Student: What is the target, and where is its site?

Tutor: It is a PEP-CTERM sorting domain-containing protein from Betaproteobacteria, and the site is a stretch of strand with neighbouring loops. All structures and effects on binding here are computed, with no experimental test.

Student: The target sequence is MKKQLLALSLVALAGGAQAATISFSDSYGLATTNWSQELTLQKFDTTLGHLNSVTFNYGGDVLTTLRVESLDATSSTITATSGAALIFGGPLSQTLSIGGSGNILLSAFDGIIDFGGTSGAIVGPFSASKSETLTLLNALSAFQGLDTYGITVNAQGQTSASGAGNLLTQVSTAALAQITVTYDYSTTTVPEPASMALVGLGMMGLAAIRRRK

The starting design, a minibinder, is DKYFFDNRIILKLDSVSPRMLEILEQVIEFFERNYSSRSRFEIEIDDDDDYLEFYFDDDGRLKFKFRR

Backbone model:
């Protein structure tokens, strides 16, 4: 009696949800700042299953060139920062500052504005990238449907240069923004090999109980 | 073709002297040589109440004026 109950306990059919993902992406750029664009993403189609989480990977790239000419009569060290801010709206509500900074030693103005010689410098072009993730586990209904939704991104140049009292700075900055949304969901599937193995083990257990003699 | 992206031009001056006015002429010549009348730029002087506004006249020449 107890052995038969244990064997029956081993005949448990695993009806299982399978974890799955699907992703969609959109991007804009590389384009000269400043700009505002709406990135468009597909919602999760609930005929695929039950949505468990929404993960956004978002960020971008910046390409920037900085040109400086000191107009001072003495040498100076220029501290310069160049890049862009990507301001993501909607469910993200995040700002990413992407760029770089450095120091440039410039001599007294050499009499020629060319961003060269001893009083000038050209830094770049150089690139920088940043990305972040955000995972949502609750209040997911806004991301379900057969239609799309938008996330507005604003790209704004961010440049500063200091260290000389008389300084000519020219900046060229372009930015690209990207968003990838990944939906983690559960499907209701007929379990294939594992379900069959479990049924088989249960049937073998029943047979083992009855083989007493 | 050069992939030169023209976002912003910043000219910082701590004072306006005869020497600096001479340099401003060189700045104007540089802008006229390298930028078109459709370029956008602002100039900041290191004095909160003053700045230079640059503009193109009817002949396409780059000019400036002080504004408060």

This design has no reliable pose, so no contacts can be assigned. Trial 1 edits it with p.Phe4Tyr and p.Phe5Met in a loop, and p.Leu11Asp in the first strand. What's the predicted effect on binding?

Tutor: Negative. The pose stays uncertain, so contacts cannot explain it. The starting design remains the current lead.

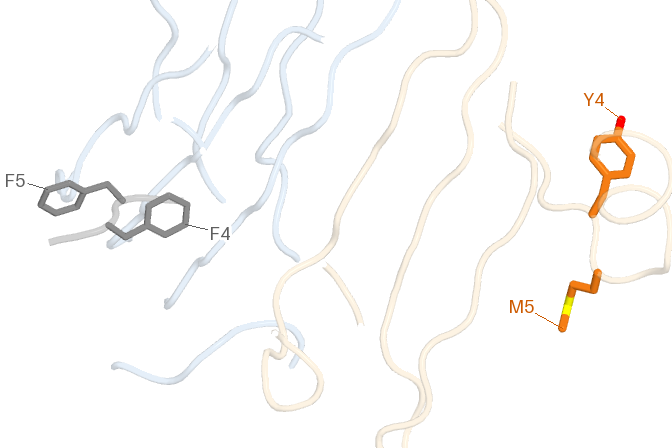
Edits p.Phe4Tyr and p.Phe5Met, with old side chains gray and new ones orange; target residues, blue in close-ups, are too distant to appear here. Here and below, any dashes link polar atoms that lie close in one sampled model; the text goes by what most predictions agree on, which may be fewer bonds.

Student: Trial 2 makes p.Phe5Tyr in the loop, p.Arg8Glu in the strand and p.Val27Ile in the helix, again without known prior contacts. Do they do anything to binding?

Tutor: Yes, they are predicted to strengthen it, and all carry into the current lead. A pose emerges: Glu8 pairs its backbone with target Val171, Ile27 rests against target Leu71, and Tyr5 grazes target Thr32 and Ser172. Strand pairing beside a hydrophobic contact may anchor the binder, but no edit can be credited alone.

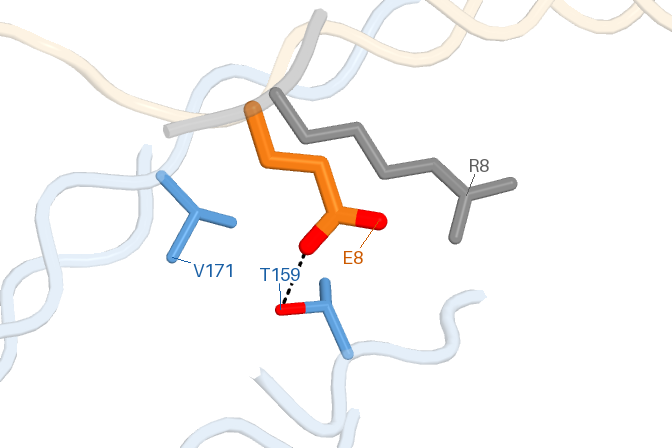
Edit p.Arg8Glu with target Thr159 and Val171.

Student: Trial 3 is p.Phe30Asp. This helix phenylalanine lies against target Ile113, Phe115, Leu168 and Gln170. What's the verdict?

Tutor: Unfavourable, with weaker predicted binding and no dependable pose. A small, charged carboxylate probably cannot replace an aromatic ring on this largely hydrophobic patch.

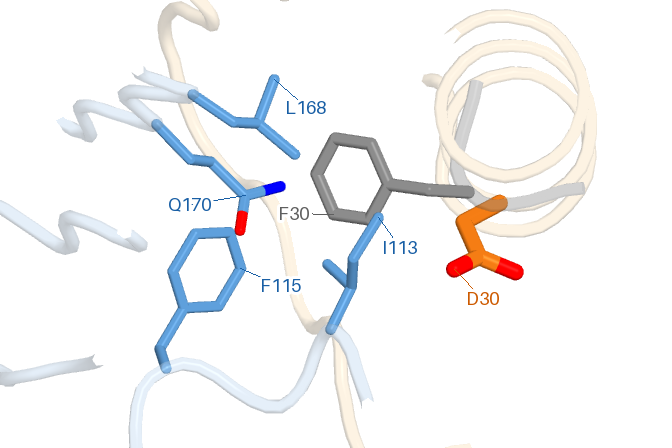
Edit p.Phe30Asp with target Ile113, Phe115, Leu168 and Gln170.

Student: Trial 4 combines p.Asn7Ile, p.Ile10Val and p.Gln26Met. In the strand, Asn7 hydrogen-bonds to target Thr33, Val171 and Thr173, and Ile10 pairs with target Thr169. Helix residue Gln26 bonds to the backbone of target Gly111 and Ile113. Would they help or hurt?

Tutor: Hurt, in the model. Val10 keeps the pairing, but Ile7 only packs against target Gln170 and Ser172, and Met26 against target Phe109 and Ile113. Losing the amides' hydrogen bonds may be the cost, though the edits aren't separated.

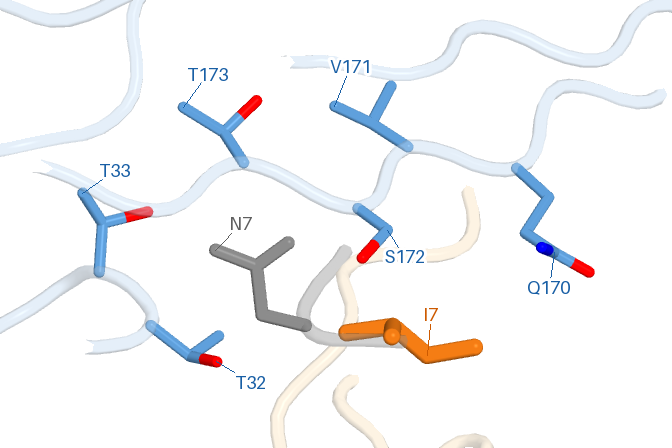
Edit p.Asn7Ile with target Thr32, Thr33 and Gln170 to Thr173.

Student: Trial 5 is p.Ile9Thr, at a strand residue that just brushes target Leu168, Thr169 and Gln170. Does the binder attach better afterwards?

Tutor: No, about as before by prediction, so the current lead stays. Threonine brushes the same residues. Both side chains are beta-branched and suit a strand, which may be enough at so light a contact.

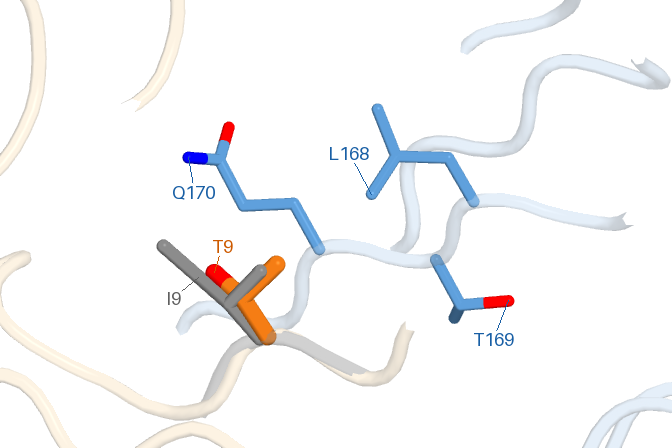
Edit p.Ile9Thr with target Leu168, Thr169 and Gln170.

Student: Trial 6 makes p.Lys2Gln, p.Gln26Tyr and p.Arg40Trp. Loop residue Lys2 has no lasting contact, Gln26 bonds to target Gly111 and Ile113, and Arg40, in the second strand, bonds to target Asn34. What's the effect?

Tutor: Strongly negative, the model says, and the pose becomes uncertain. Bulky rings may fit poorly where flexible polar side chains made hydrogen bonds, but the blame can't be divided.

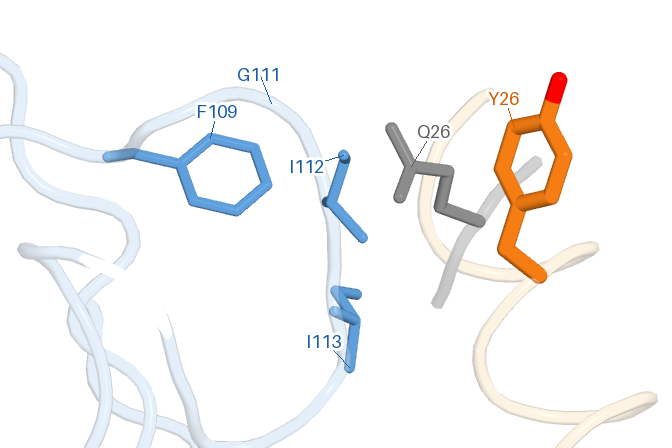
Edit p.Gln26Tyr with target Phe109, Gly111, Ile112 and Ile113.

Student: Trial 7 is p.Arg40Pro alone, changing that partner of target Asn34. Does it do anything to binding?

Tutor: Yes, it is predicted to weaken it, leaving no trustworthy pose. Proline lacks arginine's hydrogen-bonding side chain and has no backbone NH, so it may also disturb the binder's sheet.

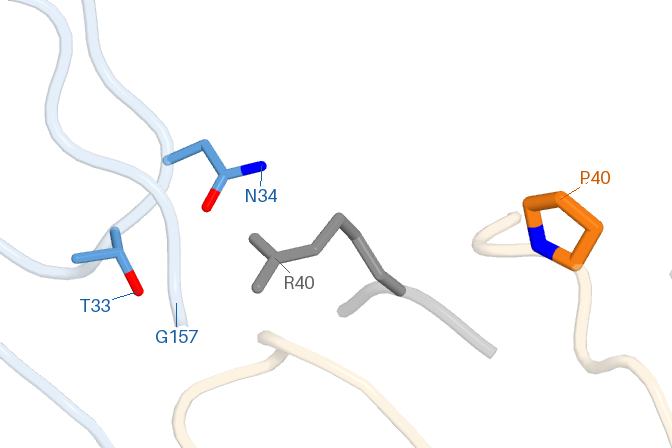
Edit p.Arg40Pro with target Thr33, Asn34 and Gly157.

Student: Trial 8 is p.Lys12Asn. This strand lysine pairs with target Leu167 and hydrogen-bonds to the backbone of target Ala161. What's the verdict?

Tutor: Unfavourable: computed binding is weaker and the pose unresolved. Asparagine is probably too short to reach that alanine, and it favours strands less.

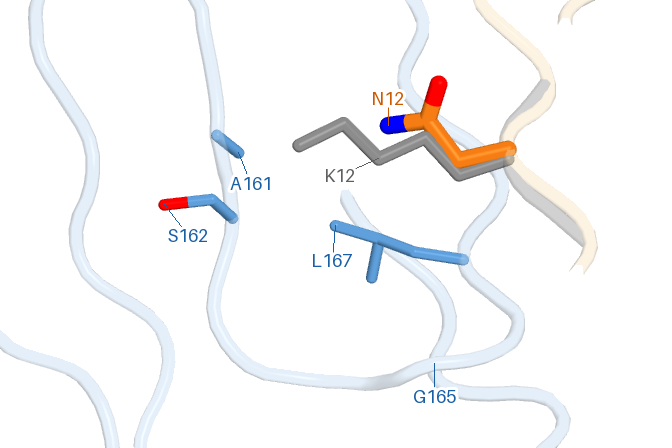
Edit p.Lys12Asn with target Ala161, Ser162, Gly165 and Leu167.

Student: Trial 9 is p.Leu13Ile, where the strand leucine sits against target Asn166. Would it help or hurt?

Tutor: Help, by prediction, and it joins the current lead. Ile13 only skims target Gly165 and Asn166, and binder Phe30 loses touch with target Ile113, so contacts don't explain the gain. Perhaps beta-branching steadies the strand.

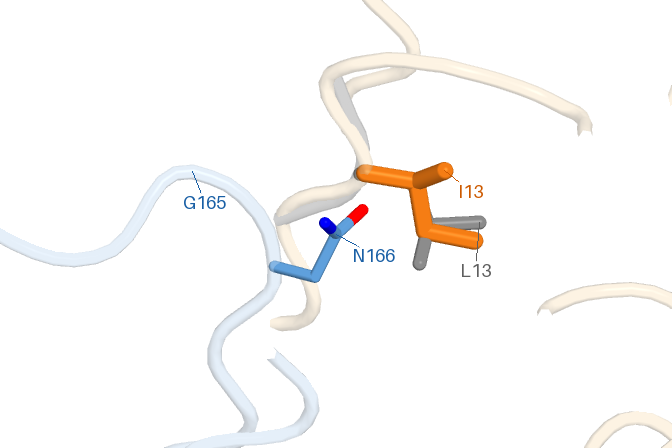
Edit p.Leu13Ile with target Gly165 and Asn166.

Student: Trial 10 combines p.Phe4Leu, p.Arg19Gln and p.Arg40Leu. Phe4 touches target Leu63, helix residue Arg19 bonds to the backbone of target Leu71 and Asp72, and Arg40 bonds to target Thr33 and Asn34. Does the binder attach better?

Tutor: No, it is predicted to attach far less well. None of the new residues holds a steady contact. The arginines' reach and hydrogen-bond donors may be what is missed, though the phenylalanine's packing goes too.

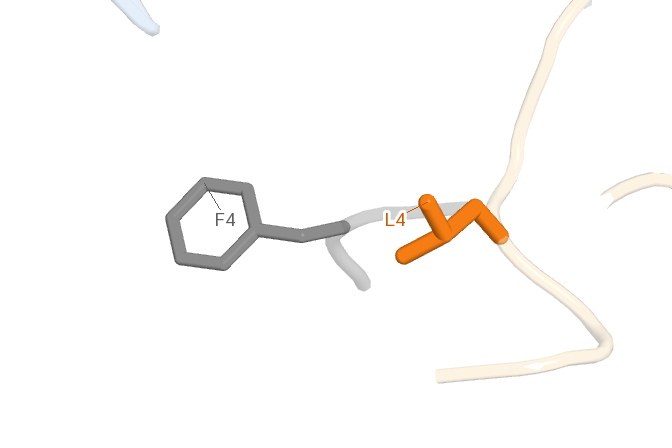
Edit p.Phe4Leu, with no target residue near enough to draw.

Student: Trial 11 makes p.Ile9Val, p.Gly60Asn and p.Phe64Tyr. Ile9 grazes target Leu168 to Gln170, while the others, in the fourth strand, have no regular target contact. What's the effect?

Tutor: Positive, as modelled, and all enter the current lead. The edited positions' contacts are unchanged, but binder Ile27 and Phe30 now meet target Ile113, and binder Phe31 meets target Leu168. The helix may sit better, though no single edit is isolated.

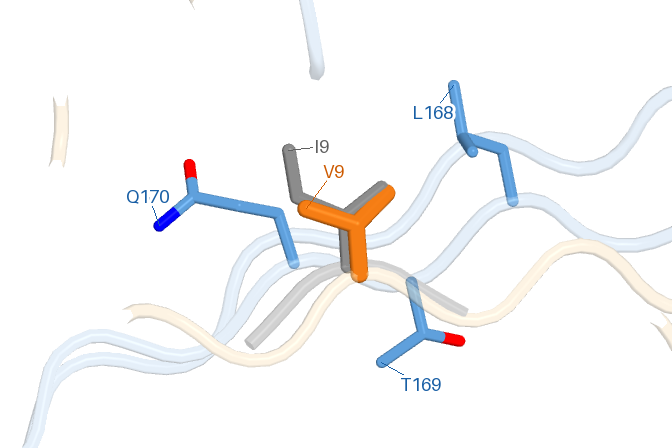
Edit p.Ile9Val with target Leu168, Thr169 and Gln170.

Student: Trial 12 combines p.Ser17Thr, p.Glu29Asp and p.Arg40Pro. Ser17 in a loop and Glu29 in the helix lack stable contacts, and Arg40 now barely reaches target Thr33 and Asn34. Do they change binding?

Tutor: Yes, they greatly weaken it in the prediction. No new residue engages the target, and binder Arg19 and Tyr35 lose packing on target Ala73 and Gln170, respectively. Proline is a suspect given trial 7, but the others may contribute.

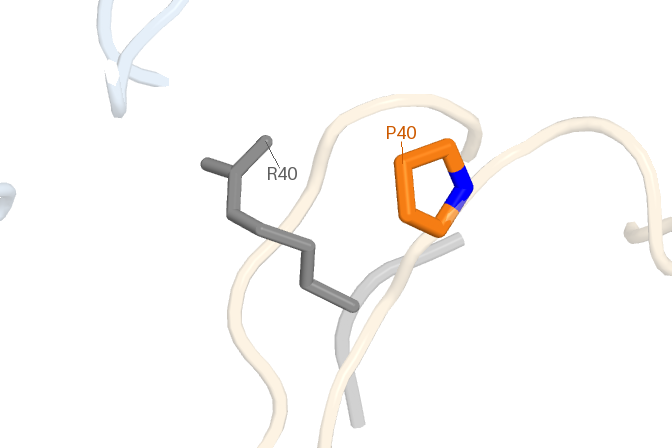
Edit p.Arg40Pro, with no target residue in drawing range.

Student: Trial 13 is p.Glu22Lys, at a helix position with no persistent target contact. What's the verdict?

Tutor: Favourable: predicted binding improves, and this becomes the current lead. Lys22 makes no steady contact either, and binder Gln26 lets go of target Ile113. The charge reversal might act at a distance, but the contacts offer no explanation.

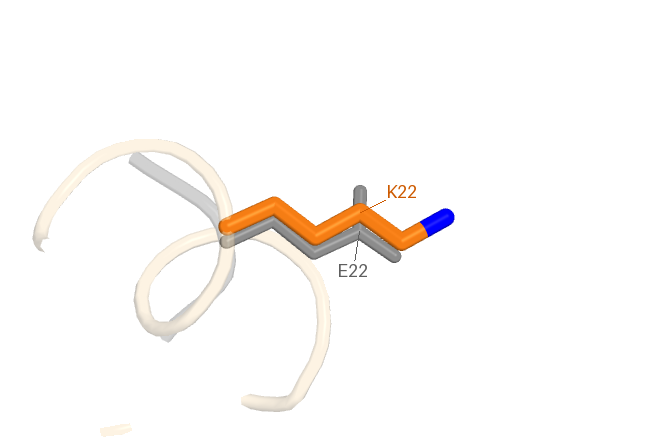
Edit p.Glu22Lys, with no target residue close enough to show.

Student: Trial 14 makes p.Leu11Phe, p.Lys12Arg and p.Arg19Lys. Leu11 packs against target Leu168, Lys12 pairs with target Leu167, and Arg19 bonds to target Leu71 and Asp72. Would they help or hurt?

Tutor: Hurt badly, the model suggests, with no convincing pose left. Each edit keeps its chemical class, so shape may matter: phenylalanine could crowd the interface, or lysine miss the bonds of arginine's forked tip.

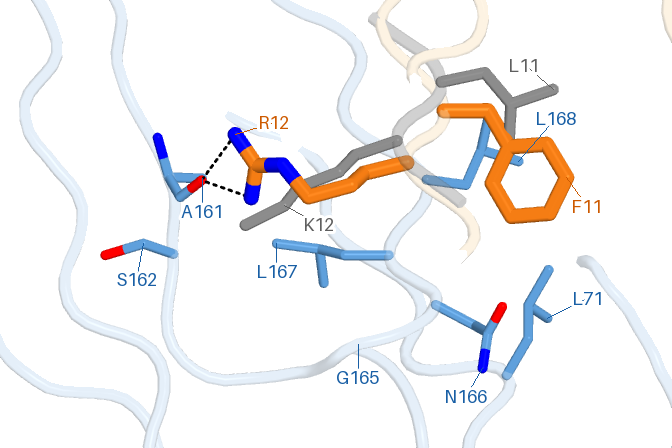
Edits p.Leu11Phe and p.Lys12Arg with target Leu71, Ala161, Ser162 and Gly165 to Leu168.

Student: Trial 15 is p.Ile27Met, where the isoleucine leans on target Ile113. Does the binder attach better?

Tutor: No, less well by prediction. Met27 keeps that contact and adds target Leu168, but binder Arg19 loses its bond to target Asp72. The longer, more flexible side chain may shift the helix.

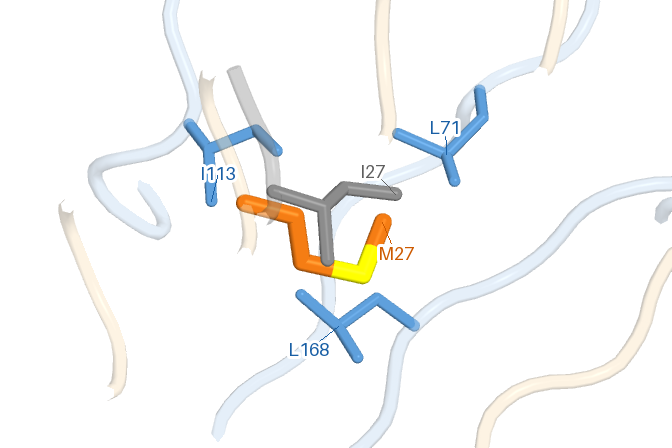
Edit p.Ile27Met with target Leu71, Ile113 and Leu168.

Student: Trial 16 is p.Asp6Gly, at a loop residue touching target Thr32. What's the effect?

Tutor: Negative, as computed. Gly6 makes a backbone hydrogen bond to target Thr33, but binder Asn7 leaves target Gln170 and binder Arg19 loses its bond to target Asp72. Glycine may loosen the approach to the pairing strand.

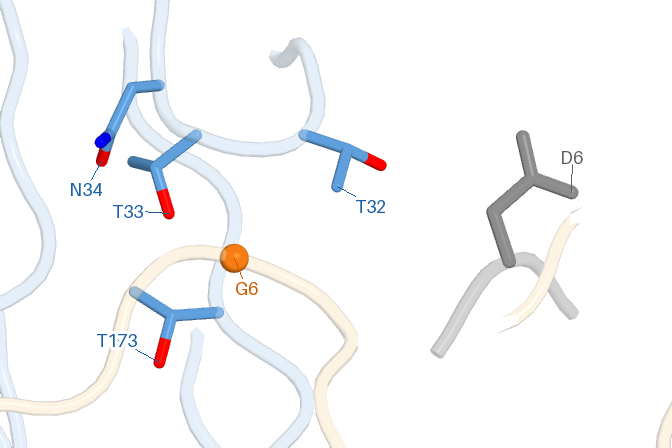
Edit p.Asp6Gly with target Thr32, Thr33, Asn34 and Thr173.

Student: Trial 17 is p.Asn7Glu, where the asparagine now rests on target Gln170. Does it do anything to binding?

Tutor: Yes, it is expected to weaken it. Glu7 touches target Gln170 and Ser172, so lost contact isn't the explanation. Isoleucine did likewise in trial 4, hinting that this spot prefers a small, neutral amide.

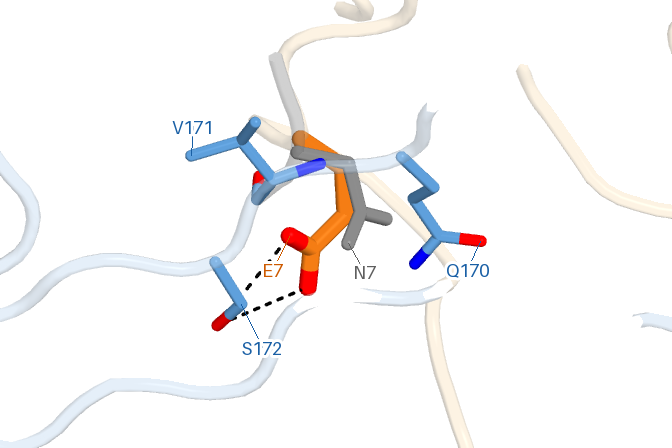
Edit p.Asn7Glu with target Gln170, Val171 and Ser172.

Student: Which design is best overall?

Tutor: The one from trial 13, predicted to bind far better than the start, with a confident interface. It carries p.Phe5Tyr, p.Arg8Glu, p.Ile9Val, p.Leu13Ile, p.Glu22Lys, p.Val27Ile, p.Gly60Asn and p.Phe64Tyr.

Its sequence is DKYFYDNEVILKIDSVSPRMLKILEQIIEFFERNYSSRSRFEIEIDDDDDYLEFYFDDDNRLKYKFRR

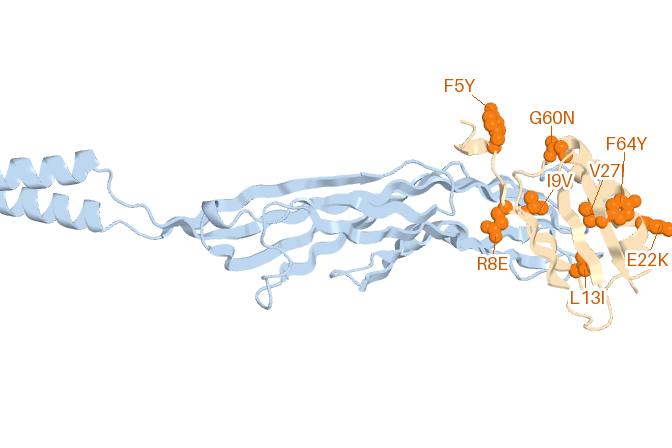
The final complex, with the target pale blue, the binder pale orange and side chains that differ from the start as orange spheres.

Student: So what does this target want from a binder?

Tutor: The predictions favour backbone pairing, with binder Glu8, Ile10, Lys12 and Asp14 meeting target Val171, Thr169, Leu167 and Gly165, respectively. Beta-branched side chains suit binder positions 9 and 13. Alongside, hydrophobic binder residues Leu11, Ile23, Ile27, Phe30 and Phe31 cover target Leu71, Phe109, Ile113, Phe115 and Leu168.

Around that core, they favour long hydrogen-bond donors, binder Arg19, Gln26 and Arg40, reaching the target's loop backbone, and binder Tyr35 bonding to target Gln170. Lysine is preferred to glutamate at binder position 22, for unclear reasons.

In the binder, they argue against aspartate at 30, proline at 40, glycine at 6, glutamate at 7, asparagine at 12 and methionine at 27, even where the replacement adds a contact.